A surface that mixes aromatic and aliphatic side chains with lysine, histidine and glutamine poses a double problem: a binder has to cover the hydrophobic groups without leaving their polar neighbours unpaired. Here that surface belonged to a lanthionine synthetase LanC family protein from Streptococcus pneumoniae.

The target sequence, possibly a single domain, was: FQYSLLFGDAGYLWLLLHLFSISKNQYYLQLANVTAKKLIENYDTLEEIDFALGKSGVLLSLIKYYQFTNDNTLKTFIHNSIWGNLSLFPTKRYSQRKHFRL

The starting design, a 76-residue minibinder, was: SLEERLAGLKLLRLFLQENQSNFNQFTKDDIEEHGYGEDEKKEKRDFAKRVSDRLSEKIKDVEDEIAETEAQIAAQ

Computed backbone of the complex, before any changes:
């Protein structure tokens, strides 16, 4: 069981929202609400910044969640996370002390 | 099976395409809603474009895998 973005809670949130949109079954939205709360509460503890594994992927799923909720608190969270931390989407090449992988 | 792999790749493509569209729309609207100066708007638009371009690269990779998988199914 992998906890990557595509198969972790962020991917799960996306899938739940997709299933809700086609089925109108409130159970999927209830699960999405719980999952989104977990992602928001744990956002600052994520160390990975990569699109697939870290904060960037969580933000993408939360943008979809915002479309269903129109929650202004969530909108502010997403705004601050996108613009307040440009290192989520690094533009510089890896070069020196960060050459070693974890 | 190849058919299950193809279905998964198409779901992944949908995921990436929809996220790109949602990100582009969210950032566009957010920049327009704030009274940033033109230099700051350009910086934010440039950043958003870099993210969207990375998503396009991943979408292309998935599309290539879809095409390869479809060719394998046709060769059965």
């Amino acid at each position: 069981f992998q906890y990557s973005l595509l198969f972790g809670d962020a991917g799960y949130l996306w899938l739940l929202l997709h299933l809700f949109s086609i089925s109108k079954n409130q159970y999927y939205l209830q699960l999405a609400n719980v999952t989104a709360k977990k992602l928001i509460e744990n956002y600052d503890t994520l160390e990975e910044i990569d699109f697939a594994l870290g904060k960037s992927g969580v933000l993408l799923s939360l943008i979809k969640y915002y479309q269903f909720t129109n929650d202004n608190t969530l909108k502010t969270f997403i705004h601050n996370s996108i613009w307040g931390n440009l290192s989520l989407f690094p533009t510089k090449r890896y070069s020196q002390r960060k050459h070693f992988r974890l | 099976s190849l058919e299950e792999r193809l279905a998964g790749l198409k779901l992944l493509r949908l995921f990436l395409q929809e996220n790109q569209s949602n990100f582009n729309q969210f950032t566009k609207d957010d920049i327009e809603e704030h009274g940033y100066g033109e230099d700051e708007k350009k910086e934010k638009r440039d950043f958003a474009k870099r993210v969207s371009d990375r998503l396009s690269e991943k979408i292309k990779d998935v599309e290539d895998e879809i095409a390869e998988t479809e060719a394998q199914i046709a060769a059965q």

All structures and effects came from computational prediction, and none was confirmed by experiment. The binder's first helix ran from target Leu6 and Trp14, past Leu60 and Ile63, to His79 and Trp83. Its second helix lay against target Trp83, Phe89 and Phe51. Each step was made on the running best, initially the starting design, and compared with it.

Step 1 combined p.Asn22Asp, p.Phe26Tyr and p.Ile31Tyr in the first helix, and the variant was expected to be a far weaker binder. Asn22 had hydrogen-bonded to target Gln67, Ile31 had rested on Trp83, and Phe26 had sat among Ile63, Tyr66, Lys75, Ile78 and Ile82. The variant could not be placed reliably, so neither the new charge nor either tyrosine could be singled out.

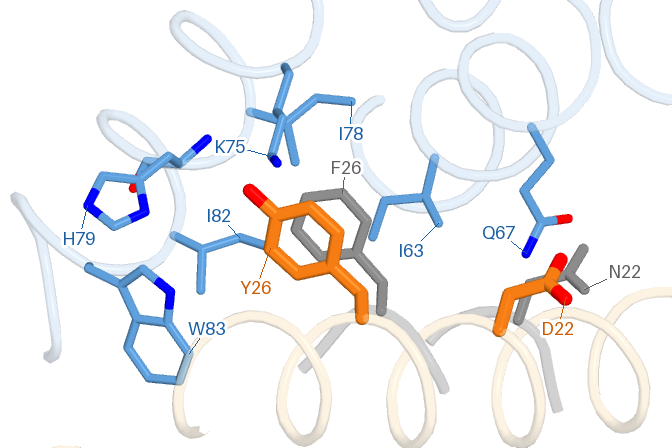
Binder p.Phe26Tyr and p.Asn22Asp are shown with old side chains in gray, new ones in orange and target residues, including Ile63, Gln67, Ile78 and Ile82, in blue. Dashes in these pictures mark polar contacts in a single prediction; the discussion ignores those that don't recur across predictions.

Step 2, p.Phe23Met with p.Lys44Ile, was expected to give a weaker binder. Phe23 in the first helix had covered target Leu60, and Lys44 in the second had lain against Trp83. Both replacements were hydrophobic, but no dependable arrangement emerged to show their contacts.

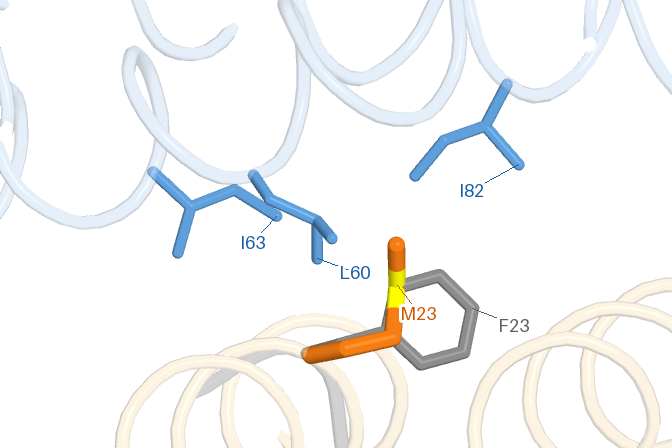
Binder p.Phe23Met is shown with target Leu60, Ile63 and Ile82.

Step 3 introduced p.Leu12Ser and p.Arg54Gln, giving a design that was expected to be a far stronger binder and became the running best. In the first helix, Leu12 had packed against target Leu6, which serine only grazed. In the second, Arg54 had skimmed target Phe51 and Pro90, whereas the neutral glutamine settled onto Phe51. Either less bulk at 12 or closer packing at 54 could have helped.

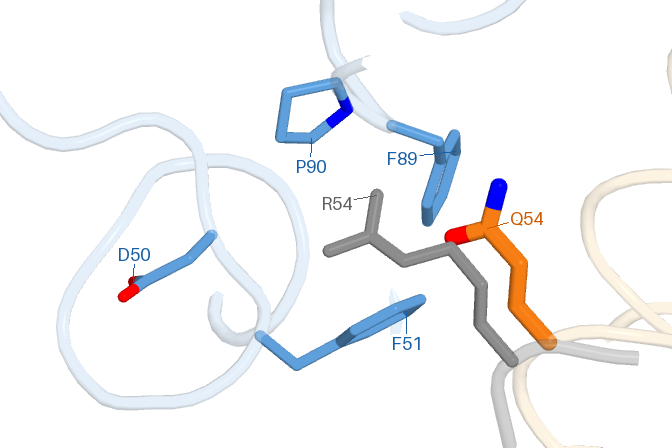
Binder p.Arg54Gln appears beside target Asp50, Phe51, Phe89 and Pro90.

With p.Arg5Lys, p.Phe15Asn and p.Glu65Gln, the step 4 design was expected to be a stronger binder, and all three substitutions were carried forward. Asn15 in the first helix kept the phenylalanine's contacts with target Leu6 and Trp14 but lost Leu5. Position 5 still had no steady partner, and Gln65 only brushed target Tyr3. These contacts did not explain the gain.

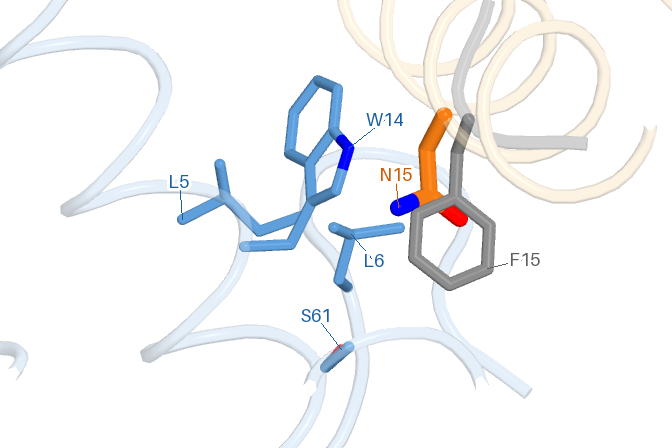
Binder p.Phe15Asn is drawn with target Leu5, Leu6, Trp14 and Ser61.

In step 5, p.Gly8Leu left the expected binding unchanged and was not kept. This first-helix glycine had scarcely reached target Tyr3, and leucine scarcely reached Leu6, so the added side chain apparently found little to cover.

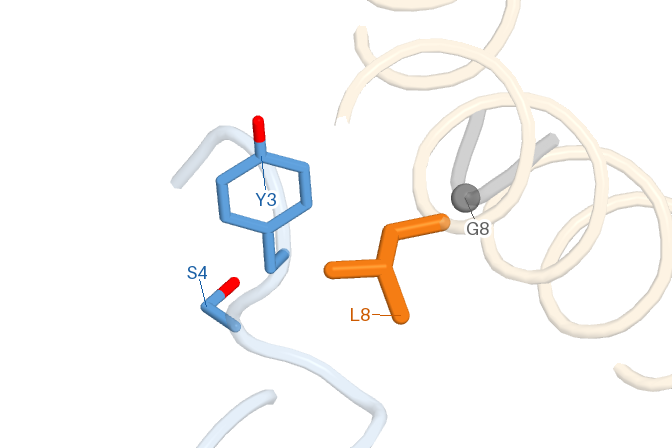
Binder p.Gly8Leu is shown near target Tyr3 and Ser4.

The p.His34Thr variant of step 6 was expected to bind about as well as the running best, which stood. The loop histidine had leaned on target His79, and the shorter threonine nearly lost that contact, suggesting that it contributed little.

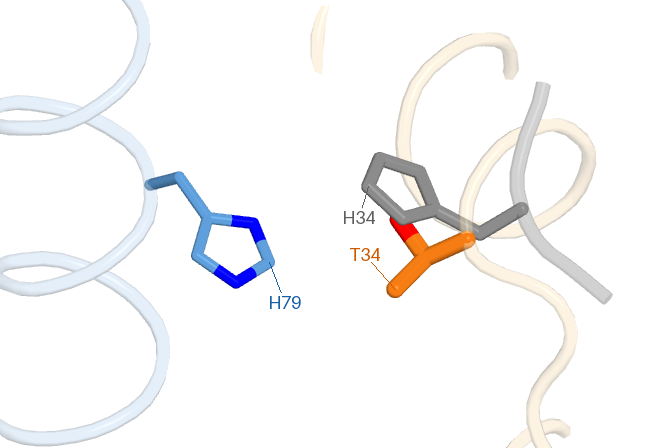
Binder p.His34Thr appears with target His79.

Step 7 paired p.Phe26Tyr with p.Gln54Lys, and a far weaker binder was expected. Lys54 stayed on target Phe51. Tyr26 kept target Ile63, Ile78 and Ile82 but exchanged Tyr66 and Lys75 for Trp83. Binder Phe23 gained Ile63 and Ile82, while binder Asp30 and His34 lost their packing on His79, as did Ile31 on Trp83. A hydroxyl poorly suited to the isoleucine-lined pocket may have disturbed this stretch, although the substitution was not isolated.

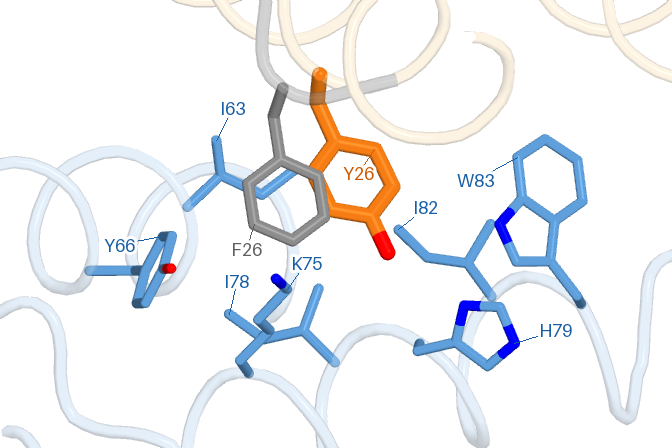
Binder p.Phe26Tyr is shown among target Ile63, Tyr66, Lys75, Ile78, His79, Ile82 and Trp83.

After p.Asn19Met in step 8, the binder was expected to be neither stronger nor weaker, and Asn19 was retained. The longer, nonpolar side chain reached target Leu5 and Trp14 as well as Leu60. The binder shifted: its Asn15 gained a hydrogen bond to Trp14 but left Leu6, and its Leu11 and Leu14 came off Trp14. Gains and losses may have cancelled.

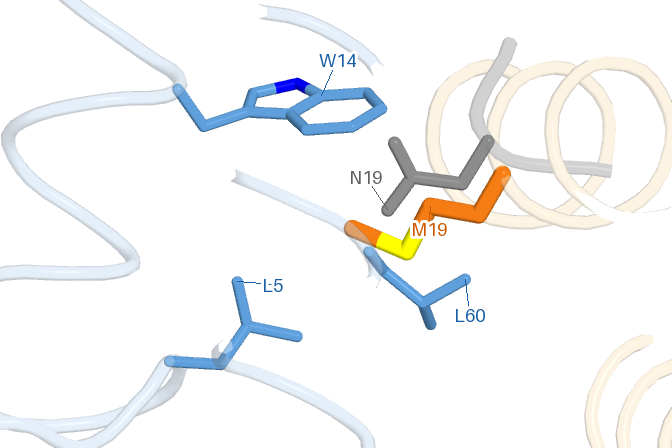
Binder p.Asn19Met is drawn with target Leu5, Trp14 and Leu60.

Step 9 made p.Lys44Leu alone, and the result was expected to be a weaker binder. Leucine kept the contact with target Trp83 and added Leu86, while the binder moved on the target. Lysine's flexible, unbranched chain and charged tip may have suited this spot better than a branched hydrophobe, a reading also compatible with the isoleucine in step 2.

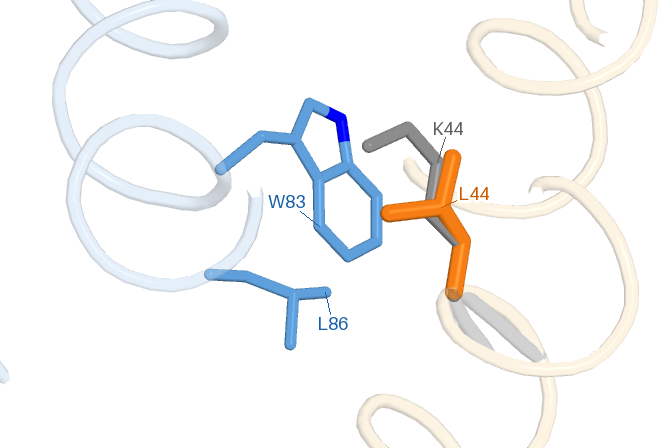
Binder p.Lys44Leu is shown with target Trp83 and Leu86, the old binder overlaid on the new pose.

Step 10, p.Glu33Tyr with p.Gln65Val, brought no expected change in binding, and neither substitution was adopted. Glu33's salt bridge to target Lys75 disappeared, and tyrosine found no lasting partner. Val65 packed against target Tyr3, while binder Phe23 gained Phe89 and Gln54 gained Thr91. The salt bridge was perhaps dispensable, or the new packing offset its loss.

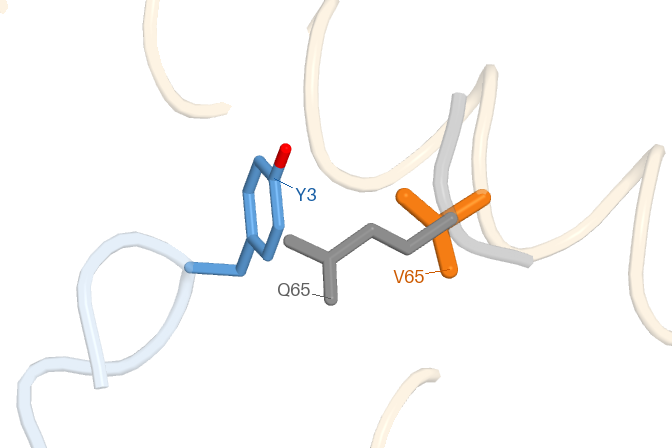
Binder p.Gln65Val appears beside target Tyr3.

In step 11, p.Asn15Tyr was expected to give an equally strong binder, so asparagine stayed. The ring retained target Leu6 and Trp14 and recovered Leu5. Because an aromatic residue was tolerated here, removal of a ring seemed an insufficient explanation for step 4.

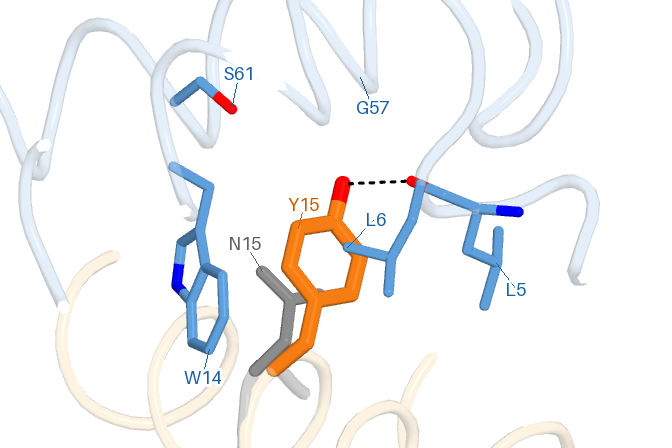
Binder p.Asn15Tyr is shown with target Leu5, Leu6, Trp14, Gly57 and Ser61.

Step 12 combined p.His34Tyr, p.Gln54Leu and p.Gln65Glu, leaving expected binding about the same and the running best in place. Tyr34 lay on target His79 and Leu54 on Phe51, like their predecessors, while position 65 traded a glancing contact with Tyr3 for one with Arg101. Target Phe51 appeared to accept either a polar or an aliphatic neighbour.

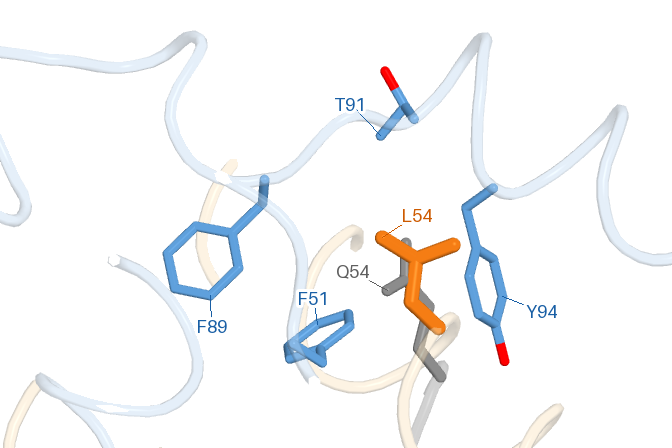
Binder p.Gln54Leu is drawn with target Phe51, Phe89, Thr91 and Tyr94.

The p.Phe47His variant of step 13 was expected to be a comparable binder and was set aside. The more polar ring preserved this second-helix position's contacts with target Trp83 and Leu86, and binder Phe23 gained Ile82. Phenylalanine's full hydrophobicity seemed unnecessary here.

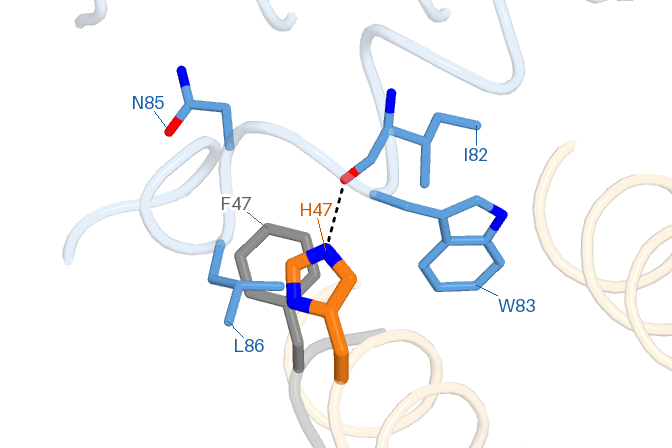
Binder p.Phe47His is shown near target Ile82, Trp83, Asn85 and Leu86.

Step 14 introduced p.Glu18Asp, which was expected to make a stronger binder and entered the running best. Aspartate kept the hydrogen bond and packing with target Trp14 and the salt bridge to Lys64, although it no longer packed against that lysine. Earlier in the first helix, binder Lys5 gained target Tyr3. The shorter acid may have held the same polar partners with less flexibility to give up.

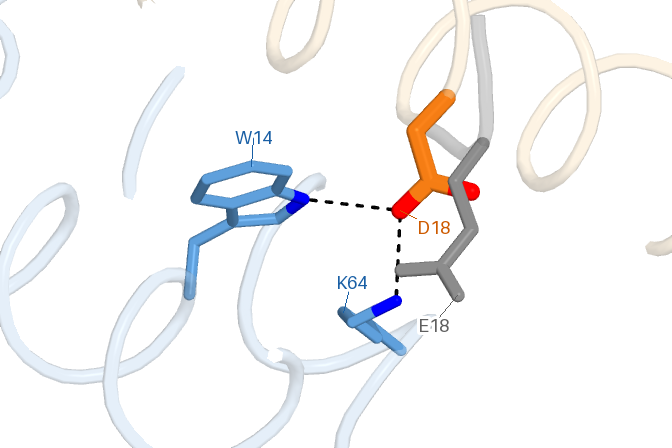
Binder p.Glu18Asp appears with target Trp14 and Lys64.

For p.Asp30Thr with p.Glu57Ile in step 15, similar binding was expected, and neither was kept. Threonine retained the hydrogen bond and packing with target His79 and reached Lys75, but lost the bond to Trp83. Ile57, replacing a residue with no steady partner, just grazed target Leu102. Binder Gln54 left Phe51, while a new hydrogen bond from binder Tyr36 to His79 may have compensated.

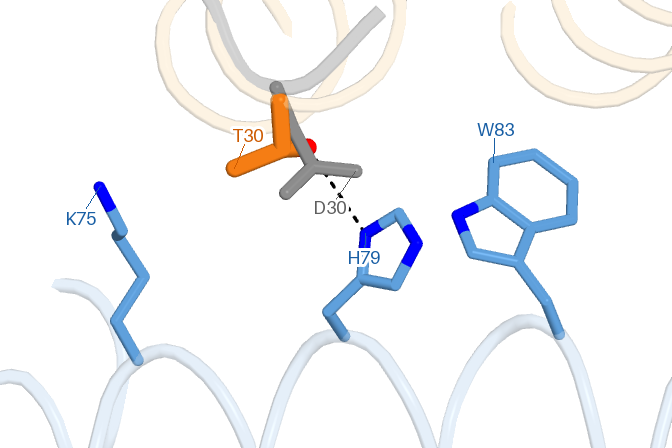
Binder p.Asp30Thr is shown with target Lys75, His79 and Trp83.

Step 16 joined p.Asp30Ser and p.Phe47Pro in a variant expected to match the running best, which it did not replace. Serine rested on target Trp83 without aspartate's hydrogen bonds, and proline kept Phe89 but lost Trp83. Binder Lys5 also left Tyr3. Proline usually strains a helix, but new contacts may have balanced these costs: binder Tyr36 hydrogen-bonded to His79, Lys44 formed a backbone hydrogen bond with Trp83, and Asn19 reached Leu5.

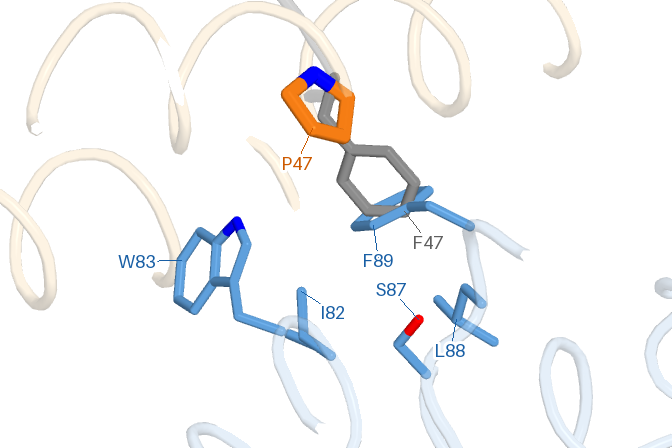
Binder p.Phe47Pro is drawn with target Ile82, Trp83, Ser87, Leu88 and Phe89.

With p.Phe23Leu and p.Phe26Trp, the step 17 design was expected to be a far weaker binder. The phenylalanines had covered target Leu60 and the pocket around Ile63, and the variant's placement was too uncertain to assign contacts. The indole may have been too large for that pocket, though losing the ring at 23 could also have mattered.

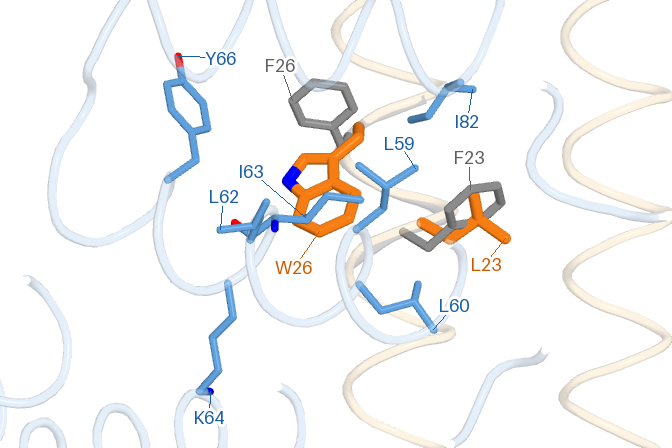
Binder p.Phe26Trp and p.Phe23Leu are overlaid on the earlier design's pose, with target residues including Leu60, Ile63, Tyr66 and Ile82.

In step 18, p.Lys5Arg and p.Gln54Arg restored two starting residues with no appreciable change in expected binding, and were not retained. Arg5 lost target Tyr3, Arg54 packed against Phe51 as glutamine had, and binder Asn19 gained Leu5. This tolerance of arginine hinted that p.Leu12Ser had mattered in step 3, although the background had changed and serine was never tested alone.

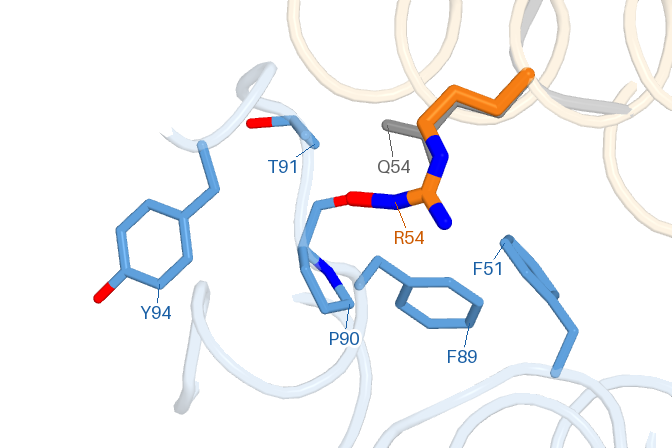
Binder p.Gln54Arg is shown with target Phe51, Phe89, Pro90, Thr91 and Tyr94.

The overall best was the step 14 design, carrying p.Arg5Lys, p.Leu12Ser, p.Phe15Asn, p.Glu18Asp, p.Arg54Gln and p.Glu65Gln. Its interface was predicted with confidence, and it was expected to be a far stronger binder than the starting design.

Its sequence was: SLEEKLAGLKLSRLNLQDNQSNFNQFTKDDIEEHGYGEDEKKEKRDFAKRVSDQLSEKIKDVEDQIAETEAQIAAQ

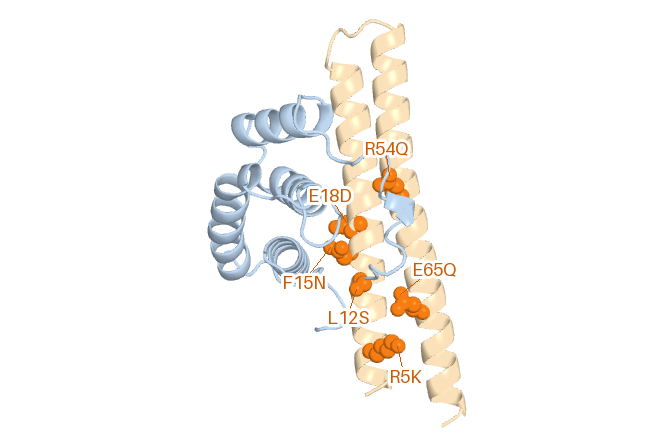
The whole final complex is shown with the target in pale blue, the binder in pale orange and side chains that differ from the start as orange spheres.

Overall, the predictions favored phenylalanine at binder position 26, in the pocket formed by target Ile63, Tyr66, Lys75, Ile78 and Ile82, with binder Phe23 over Leu60. At target Trp14 they favored a short acid, binder Asp18, which also paired with Lys64 and was the only gain traced to a single substitution. Binder Leu11 and Leu14 helped cover Trp14, and Val51, Leu55 and Lys58 covered Phe51, though none of these was varied. Beside target Trp83, lysine was preferred at binder position 44. A small polar residue at 12 was plausibly useful, whereas positions 8, 15, 19, 30, 33, 34, 47, 54 and 65 accepted alternatives, often alongside other changes. The predictions argued against branched hydrophobes at 44 and against replacing Phe23 or Phe26, particularly with a hydroxylated or larger ring at 26, although neither phenylalanine was changed alone. They favored preserving this aromatic core and its flanking polar pairs over simply adding hydrophobic contacts.